# Nanobody recognition of a gamma-glutamylcyclotransferase AIG2-like protein

The target is a gamma-glutamylcyclotransferase AIG2-like domain-containing protein from Nitrobacteraceae.

Target sequence: MTERLFVYGTLRRGSRHPWAAKLAASATCLGEARYNGRLYRITHYPGVVPSTQPDEWAYGDVFELRDPEILTALDAYEGCGPDDAEPTQYLRKLQKMTLADGTVVEAWMYVYNWSLENRERIKSGRFDEVES

Starting nanobody, numbered sequentially along the chain: EVQLLESGGGLVQPGGSLRLSCAASGFTFSFFDMSWVRQAPGKGPEWVSGINYRGNITYYAASVKGRFTISRDNSKNTLYLQMNSLRAEDTAVYYCARGPDQGNAERLRPRGQGTLVTVSS

Co-folded model of the target and the binder:
Amino acid sequence: MTERLFVYGTLRRGSRHPWAAKLAASATCLGEARYNGRLYRITHYPGVVPSTQPDEWAYGDVFELRDPEILTALDAYEGCGPDDAEPTQYLRKLQKMTLADGTVVEAWMYVYNWSLENRERIKSGRFDEVES
Amino acid sequence: EVQLLESGGGLVQPGGSLRLSCAASGFTFSFFDMSWVRQAPGKGPEWVSGINYRGNITYYAASVKGRFTISRDNSKNTLYLQMNSLRAEDTAVYYCARGPDQGNAERLRPRGQGTLVTVSS
Repeated sequence: MTERLFVYGTLRRGSRHPWAAKLAASATCLGEARYNGRLYRITHYPGVVPSTQPDEWAYGDVFELRDPEILTALDAYEGCGPDDAEPTQYLRKLQKMTLADGTVVEAWMYVYNWSLENRERIKSGRFDEVES
Repeated sequence: EVQLLESGGGLVQPGGSLRLSCAASGFTFSFFDMSWVRQAPGKGPEWVSGINYRGNITYYAASVKGRFTISRDNSKNTLYLQMNSLRAEDTAVYYCARGPDQGNAERLRPRGQGTLVTVSS
């Protein structure tokens, strides 16, 4: 099965982060998708957790990975690689999301795994990057 | 192998200044947000300051804001902490870590031995 990655923050298309450029260069973007989840601002980067409410969405891009080994480097970047202490800030989980044309796909995503107490919920489901 | 090597600690009087350095190797330093974490004797780790990958966004714990300045030089793979107006309660071993998260200092996995800062009259 082809590996896919859903990114909703600093790895999205158009982000200035060098990992965003590297991901875009090594993958095919399938377009924007929505995930049934709640988006929060952590600091200058976001986190998403699953939602039990059917009208709560987080928006991002789905990439089809040409070389799944990039996930090893991204795990280190996201702080959930083998050298990172558990519980890690993110967990990479296989999740379902919906492309703009209504197609449901499975993709990896980094689900936020620490406390969201006192973090701002971003109700639009779209993370606005500060200059970075 | 990821390595983070802290230096610049020492003994200083209250009100004094120190500049800490963290030399990074084994990863692409300019891709990662970074933090300083400190651990006083007999206490849990405390997040001190964080900086994004480019160095243009900085964060500080309330206890150090206005006194400490985090910076980085991506061309030298080095993270810095300028500590001014030091107080006795700043006495700790200081570690650098990947990640800017202020909310969970125990999860910012230190890789080096740290550098001891002692503020004493």

All structures and binding outcomes here are computed, and none is measured.

## 1. Q102E and G103L

The CDR3 edits Q102E and G103L are predicted to impair binding relative to the starting design, which remains the reference. Both original residues only graze target R119. The variant cannot be placed reliably on the target, so there are no new contacts to explain the result.

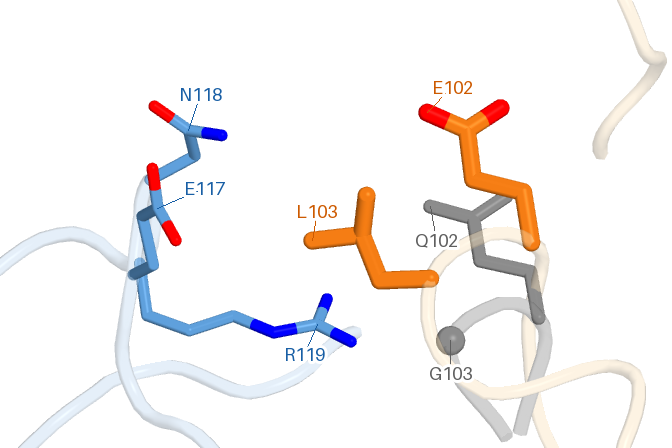
Q102E and G103L beside target E117, N118 and R119, with old side chains gray, new ones orange and target residues blue. Each close-up shows one of several predicted models, with close polar atoms joined by dashes; a bond that most other predictions lack is treated as absent in the text.

## 2. P100I and G103L

Pairing P100I with G103L is predicted to improve binding, and this variant becomes the reference. P100 rests against target Y45, whereas I100 packs against target T43 and hydrogen-bonds to Y45 through its backbone. L103 reaches target N118 and R119. Elsewhere, binder R98 gains a salt bridge with target D84, and binder N104 a hydrogen bond to the backbone of target S115. Removing the proline ring and adding nonpolar surface may seat CDR3 more closely.

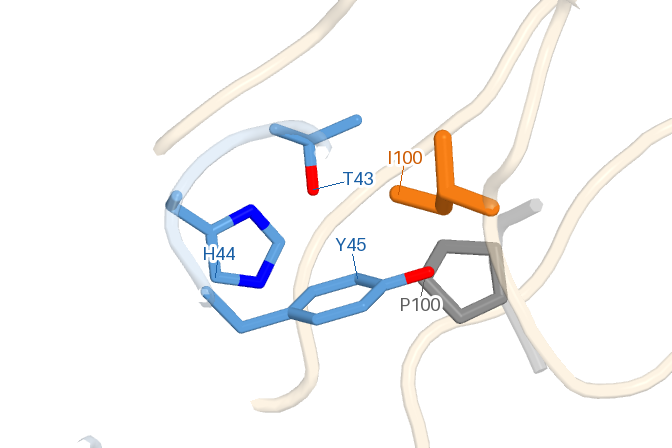
P100I beside target T43, H44 and Y45.

## 3. D33T and I100S

Predicted affinity decreases with D33T and I100S, and neither is kept. In CDR1, D33 hydrogen-bonds to target H44, while T33 merely lies against H44 and Y45. S100 replaces packing against target T43 with hydrogen bonds, but binder Y59 loses its own hydrogen bonds to H44. The new polar contacts probably fail to repay the disruption around this histidine.

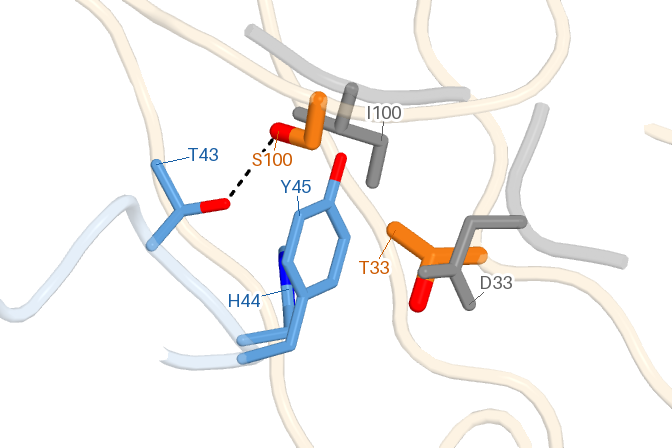
D33T and I100S with target T43, H44 and Y45.

## 4. R54Y and N104T

R54Y in CDR2 and N104T in CDR3 are predicted to diminish binding greatly, so the reference stands. R54 sits near the like charge of target R16, while N104 contacts target W114 and the S115 backbone. No dependable pose emerges. Threonine may be unable to reproduce asparagine's hydrogen bond, although the tyrosine could also contribute.

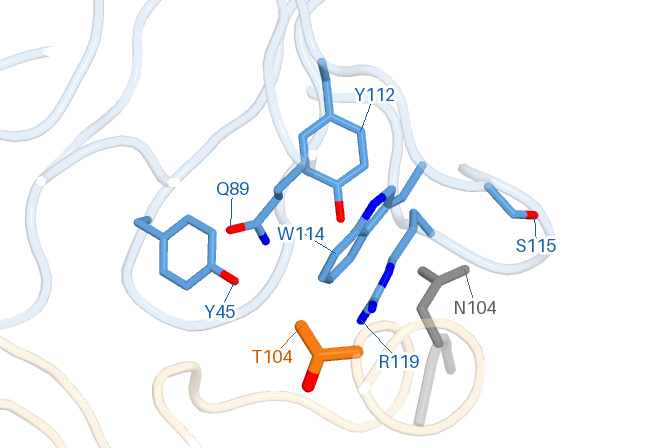
N104T, overlaid on the reference pose, near target Y112, W114, S115 and R119.

## 5. F31W and Y53S

With F31W and Y53S, predicted affinity decreases sharply, and both are dropped. In the reference, F31 of CDR1 covers target H17, P18, W19 and K22, and Y53 of CDR2 joins it on H17 and P18. The variant's placement is uncertain. Tryptophan may crowd this shared patch, while serine may leave part of it bare.

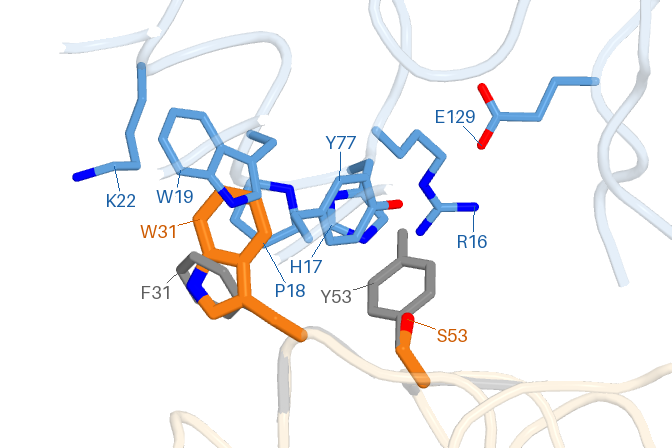
F31W and Y53S, overlaid on the reference pose, near target H17, P18, W19 and K22.

## 6. N104R and R109E

The CDR3 pair N104R and R109E is predicted to impair binding severely and is set aside. It removes both the asparagine that meets target W114 and S115 and an arginine that touches target A85 and hydrogen-bonds to the E86 backbone. There is no reliable pose, but arginine may be too long for position 104, and glutamate could be repelled by the acidic target loop around A85.

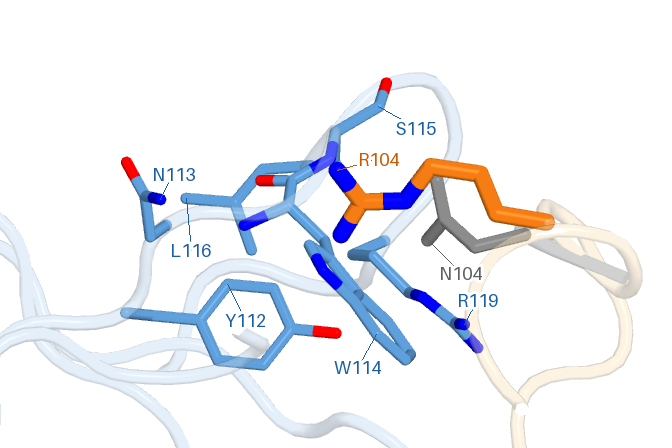
N104R, overlaid on the reference pose, near target Y112, W114, S115 and R119.

## 7. R54G and L103D

Together, R54G and L103D are predicted to diminish binding, leaving the reference unchanged. G54 removes the charge near target R16 and makes no lasting contact. D103 trades packing against target N118 and R119 for a salt bridge with R119, while binder R98, I100 and D101 lose contacts with target D84, T43 and I42, respectively. An ion pair costs desolvation and may support the loop less well than leucine does.

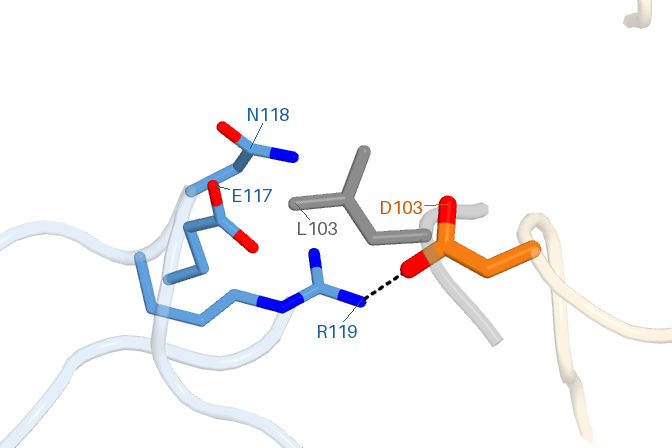
L103D beside target E117, N118 and R119.

## 8. F32Y and N104S

F32Y and N104S bring a large decrease in predicted affinity and are not retained. In CDR1, either ring at position 32 lies against target Y77. S104, however, keeps neither the packing against target W114 nor the hydrogen bond to S115, and the bridge from binder R98 to target D84 disappears. Serine's shorter reach is a plausible cause, though the tyrosine hydroxyl cannot be excluded.

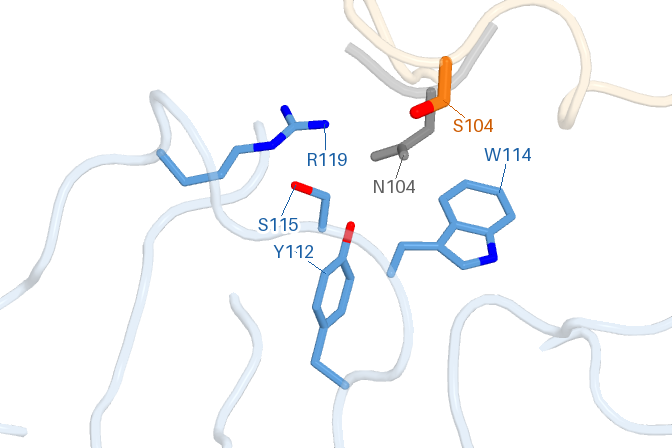
N104S with target Y112, W114, S115 and R119.

## 9. N56G and R107Y

N56G in CDR2 and R107Y in CDR3 are predicted to boost binding, and both enter the reference. Position 56 only brushes target S132 before and after, and Y107 meets target P87 and W114 just as R107 does. The contacts therefore do not explain the gain. An aromatic ring may suit proline and tryptophan better than a charged chain, or glycine may ease the CDR2 turn.

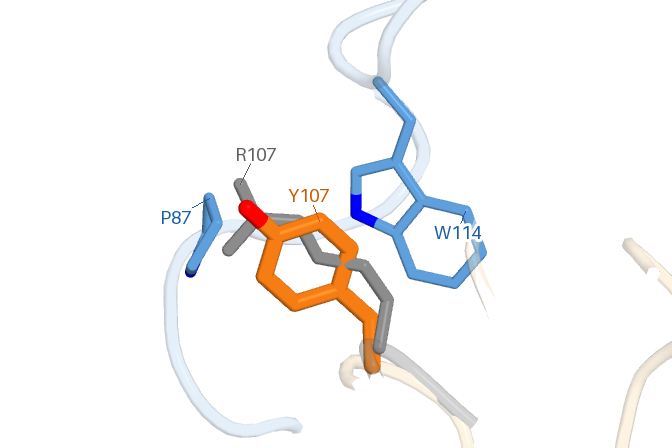
R107Y beside target P87 and W114.

## 10. Y53R and D101N

After Y53R and D101N, predicted affinity decreases steeply, and the reference holds. Y53 hydrogen-bonds to the target backbone at R16 and H17. D101, in CDR3, contacts target I42 and W114, hydrogen-bonds to Y112 and pairs with R119. The variant adopts a different pose, with N101 against target Y77 and E78, and R53 near the like charge of R119. Losing an aromatic anchor and a salt bridge together probably undermines the original arrangement.

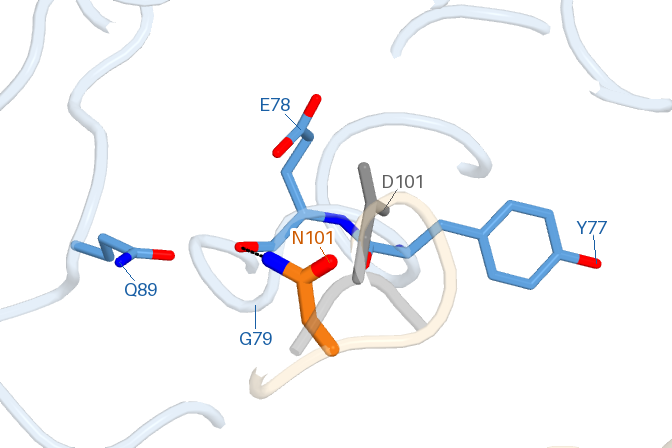
D101N near target Y77, E78, G79 and Q89, with the reference binder overlaid on the new pose.

## 11. F31L and N104W

Combining F31L with N104W is predicted to impair binding strongly, and neither edit carries forward. The reference uses these positions to contact the target patch around P18 and the pair W114 and S115. The variant has no trustworthy pose. Leucine offers less flat surface than phenylalanine, and tryptophan may not fit where a compact amide meets the target backbone.

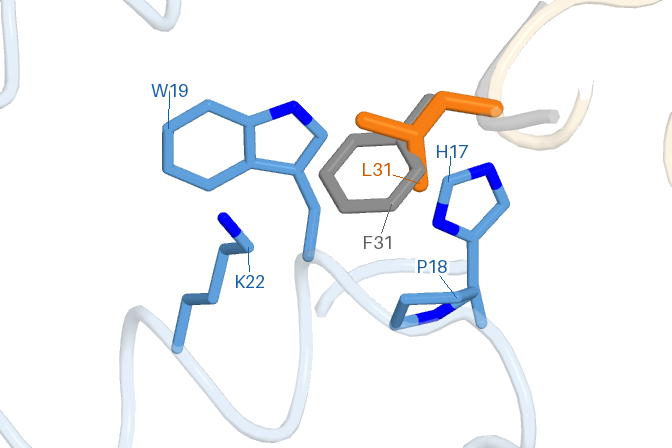
F31L with target H17, P18, W19 and K22.

## 12. Y53S and G56N

The CDR2 edits Y53S and G56N are predicted to diminish binding greatly and are discarded. Serine removes the ring that lies on target H17 and P18, and the variant finds no convincing placement. Because G56N restores a peripheral residue present in earlier references, losing Y53 is the likelier cause, consistent with step 5.

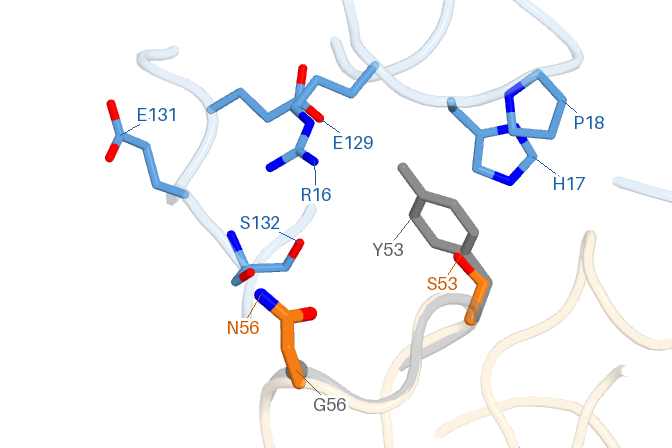
Y53S and G56N, overlaid on the reference pose, near target R16, H17, P18 and S132.

## 13. L103Q and L108F

Predicted affinity decreases when CDR3 takes L103Q and L108F, so both leucines stay. Q103 hydrogen-bonds to target Y112, R119 and the S115 backbone and touches W114, but F108 loses the contact L108 makes with W114. Hydrogen bonds from binder Y59, I100 and D101 to target H44, Y45 and Y112, respectively, also go. Glutamine may gain its partners at the expense of the existing network.

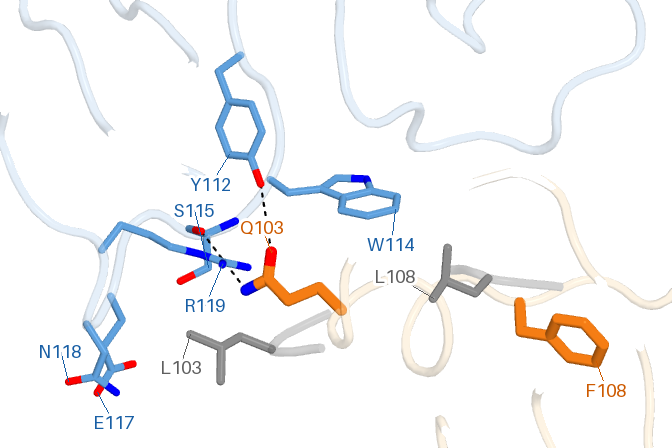
L103Q and L108F near target Y112, W114, S115 and R119.

## 14. R54K and G56P

R54K with G56P is predicted to impair binding, and the reference is retained. Lysine preserves the positive charge near target R16. P56 makes fuller contact with target S132, but neighbouring binder I57 leaves target H44. Proline's restricted backbone may bend CDR2 away from a more useful contact.

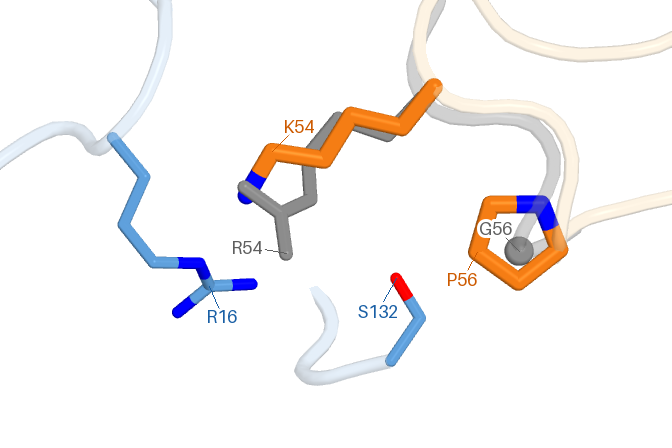
R54K and G56P beside target R16 and S132.

## 15. F32Y and N104G

With F32Y and N104G, predicted affinity decreases greatly, and the pair is dropped. Y32 keeps target Y77 but not A76, and G104 has no stable contact with target W114 or S115. The pose shifts, and binder F31 no longer packs against target H17. As in step 8, losing the asparagine may loosen CDR3, but F32Y accompanies both edits and could share responsibility.

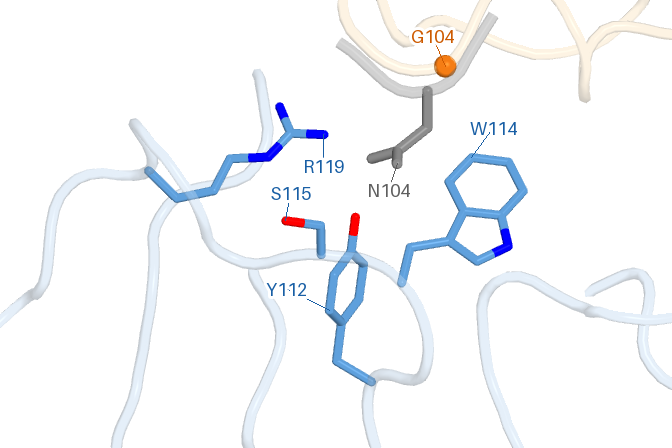
N104G with target Y112, W114, S115 and R119.

## 16. R54D and Q102P

R54D with Q102P is predicted to improve binding, giving a new reference. D54 forms no persistent contact, but it ends the pairing of positive charges at target R16. P102 settles against target T43, which Q102 only skims, while binder Y53 loses its hydrogen bond to the target H17 backbone. Charge relief and a stiffer CDR3 are both plausible causes, and this step does not separate them.

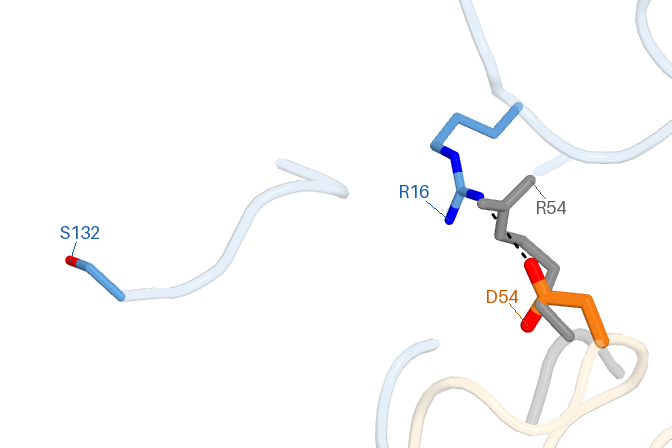
R54D beside target R16 and S132.

## 17. I100G and L103D

The edits I100G and L103D are predicted to diminish binding and are not adopted. G100 retains the backbone hydrogen bond to target Y45, and D103 adds a salt bridge while still lying against target R119. These contacts do not account for the decline. Glycine's flexibility or the cost of desolvating aspartate might.

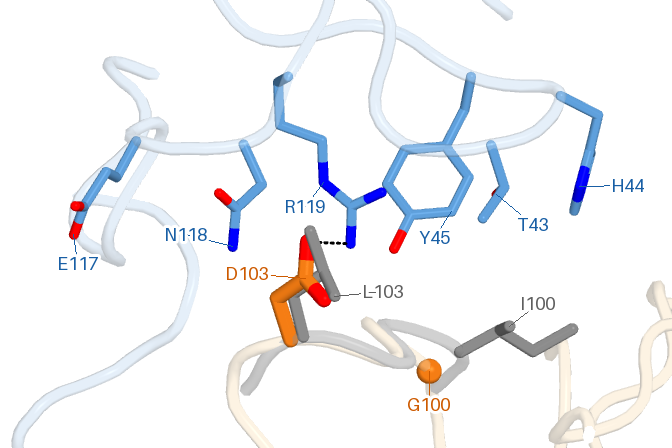
I100G and L103D near target T43, H44, Y45, N118 and R119.

## What the target asks of a binder

The best design is the reference from step 16, carrying R54D, N56G, P100I, Q102P, G103L and R107Y. Its predicted binding is far better than that of the start, and its interface is modelled with confidence.

Final sequence: EVQLLESGGGLVQPGGSLRLSCAASGFTFSFFDMSWVRQAPGKGPEWVSGINYDGGITYYAASVKGRFTISRDNSKNTLYLQMNSLRAEDTAVYYCARGIDPLNAEYLRPRGQGTLVTVSS

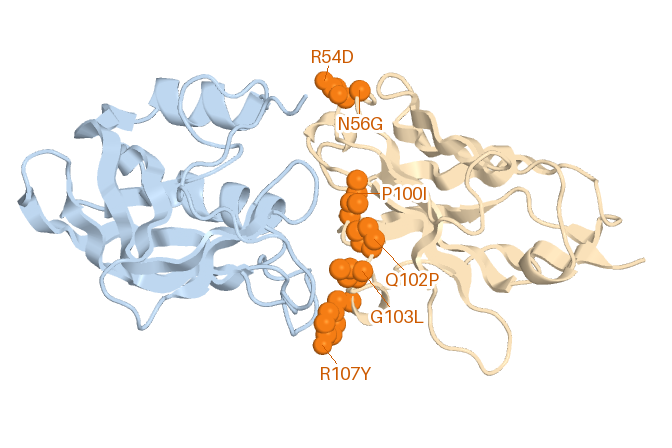
The whole final complex, with the target pale blue, the binder pale orange and side chains that differ from the start as orange spheres.

The predictions favor aromatic binder residues F31 and Y53 over the target patch around H17 and P18, with F32 against target A76 and Y77. At target H44 they favor hydrogen-bonding partners, supplied by binder D33 and Y59, with packing from N52 and I57. Nearby, the preferred CDR2 has aspartate at 54 and glycine at 56.

In CDR3, the predictions favor an acid at 101 to pair with target R119 and asparagine at 104 to reach the target S115 backbone. Largely nonpolar residues surround them: I100, P102 against target T43, L103 against R119, and Y107 and L108 against target W114. Binder R98, R109 and framework R111 complement the acidic target loop from D83 to E86.

The predictions disfavor variants that replace binder F31, Y53 or N104, add a hydroxyl at 32, or put aspartate or glutamine at 103, even when new polar contacts appear. Since the edits come in pairs, these preferences for individual positions remain inferences.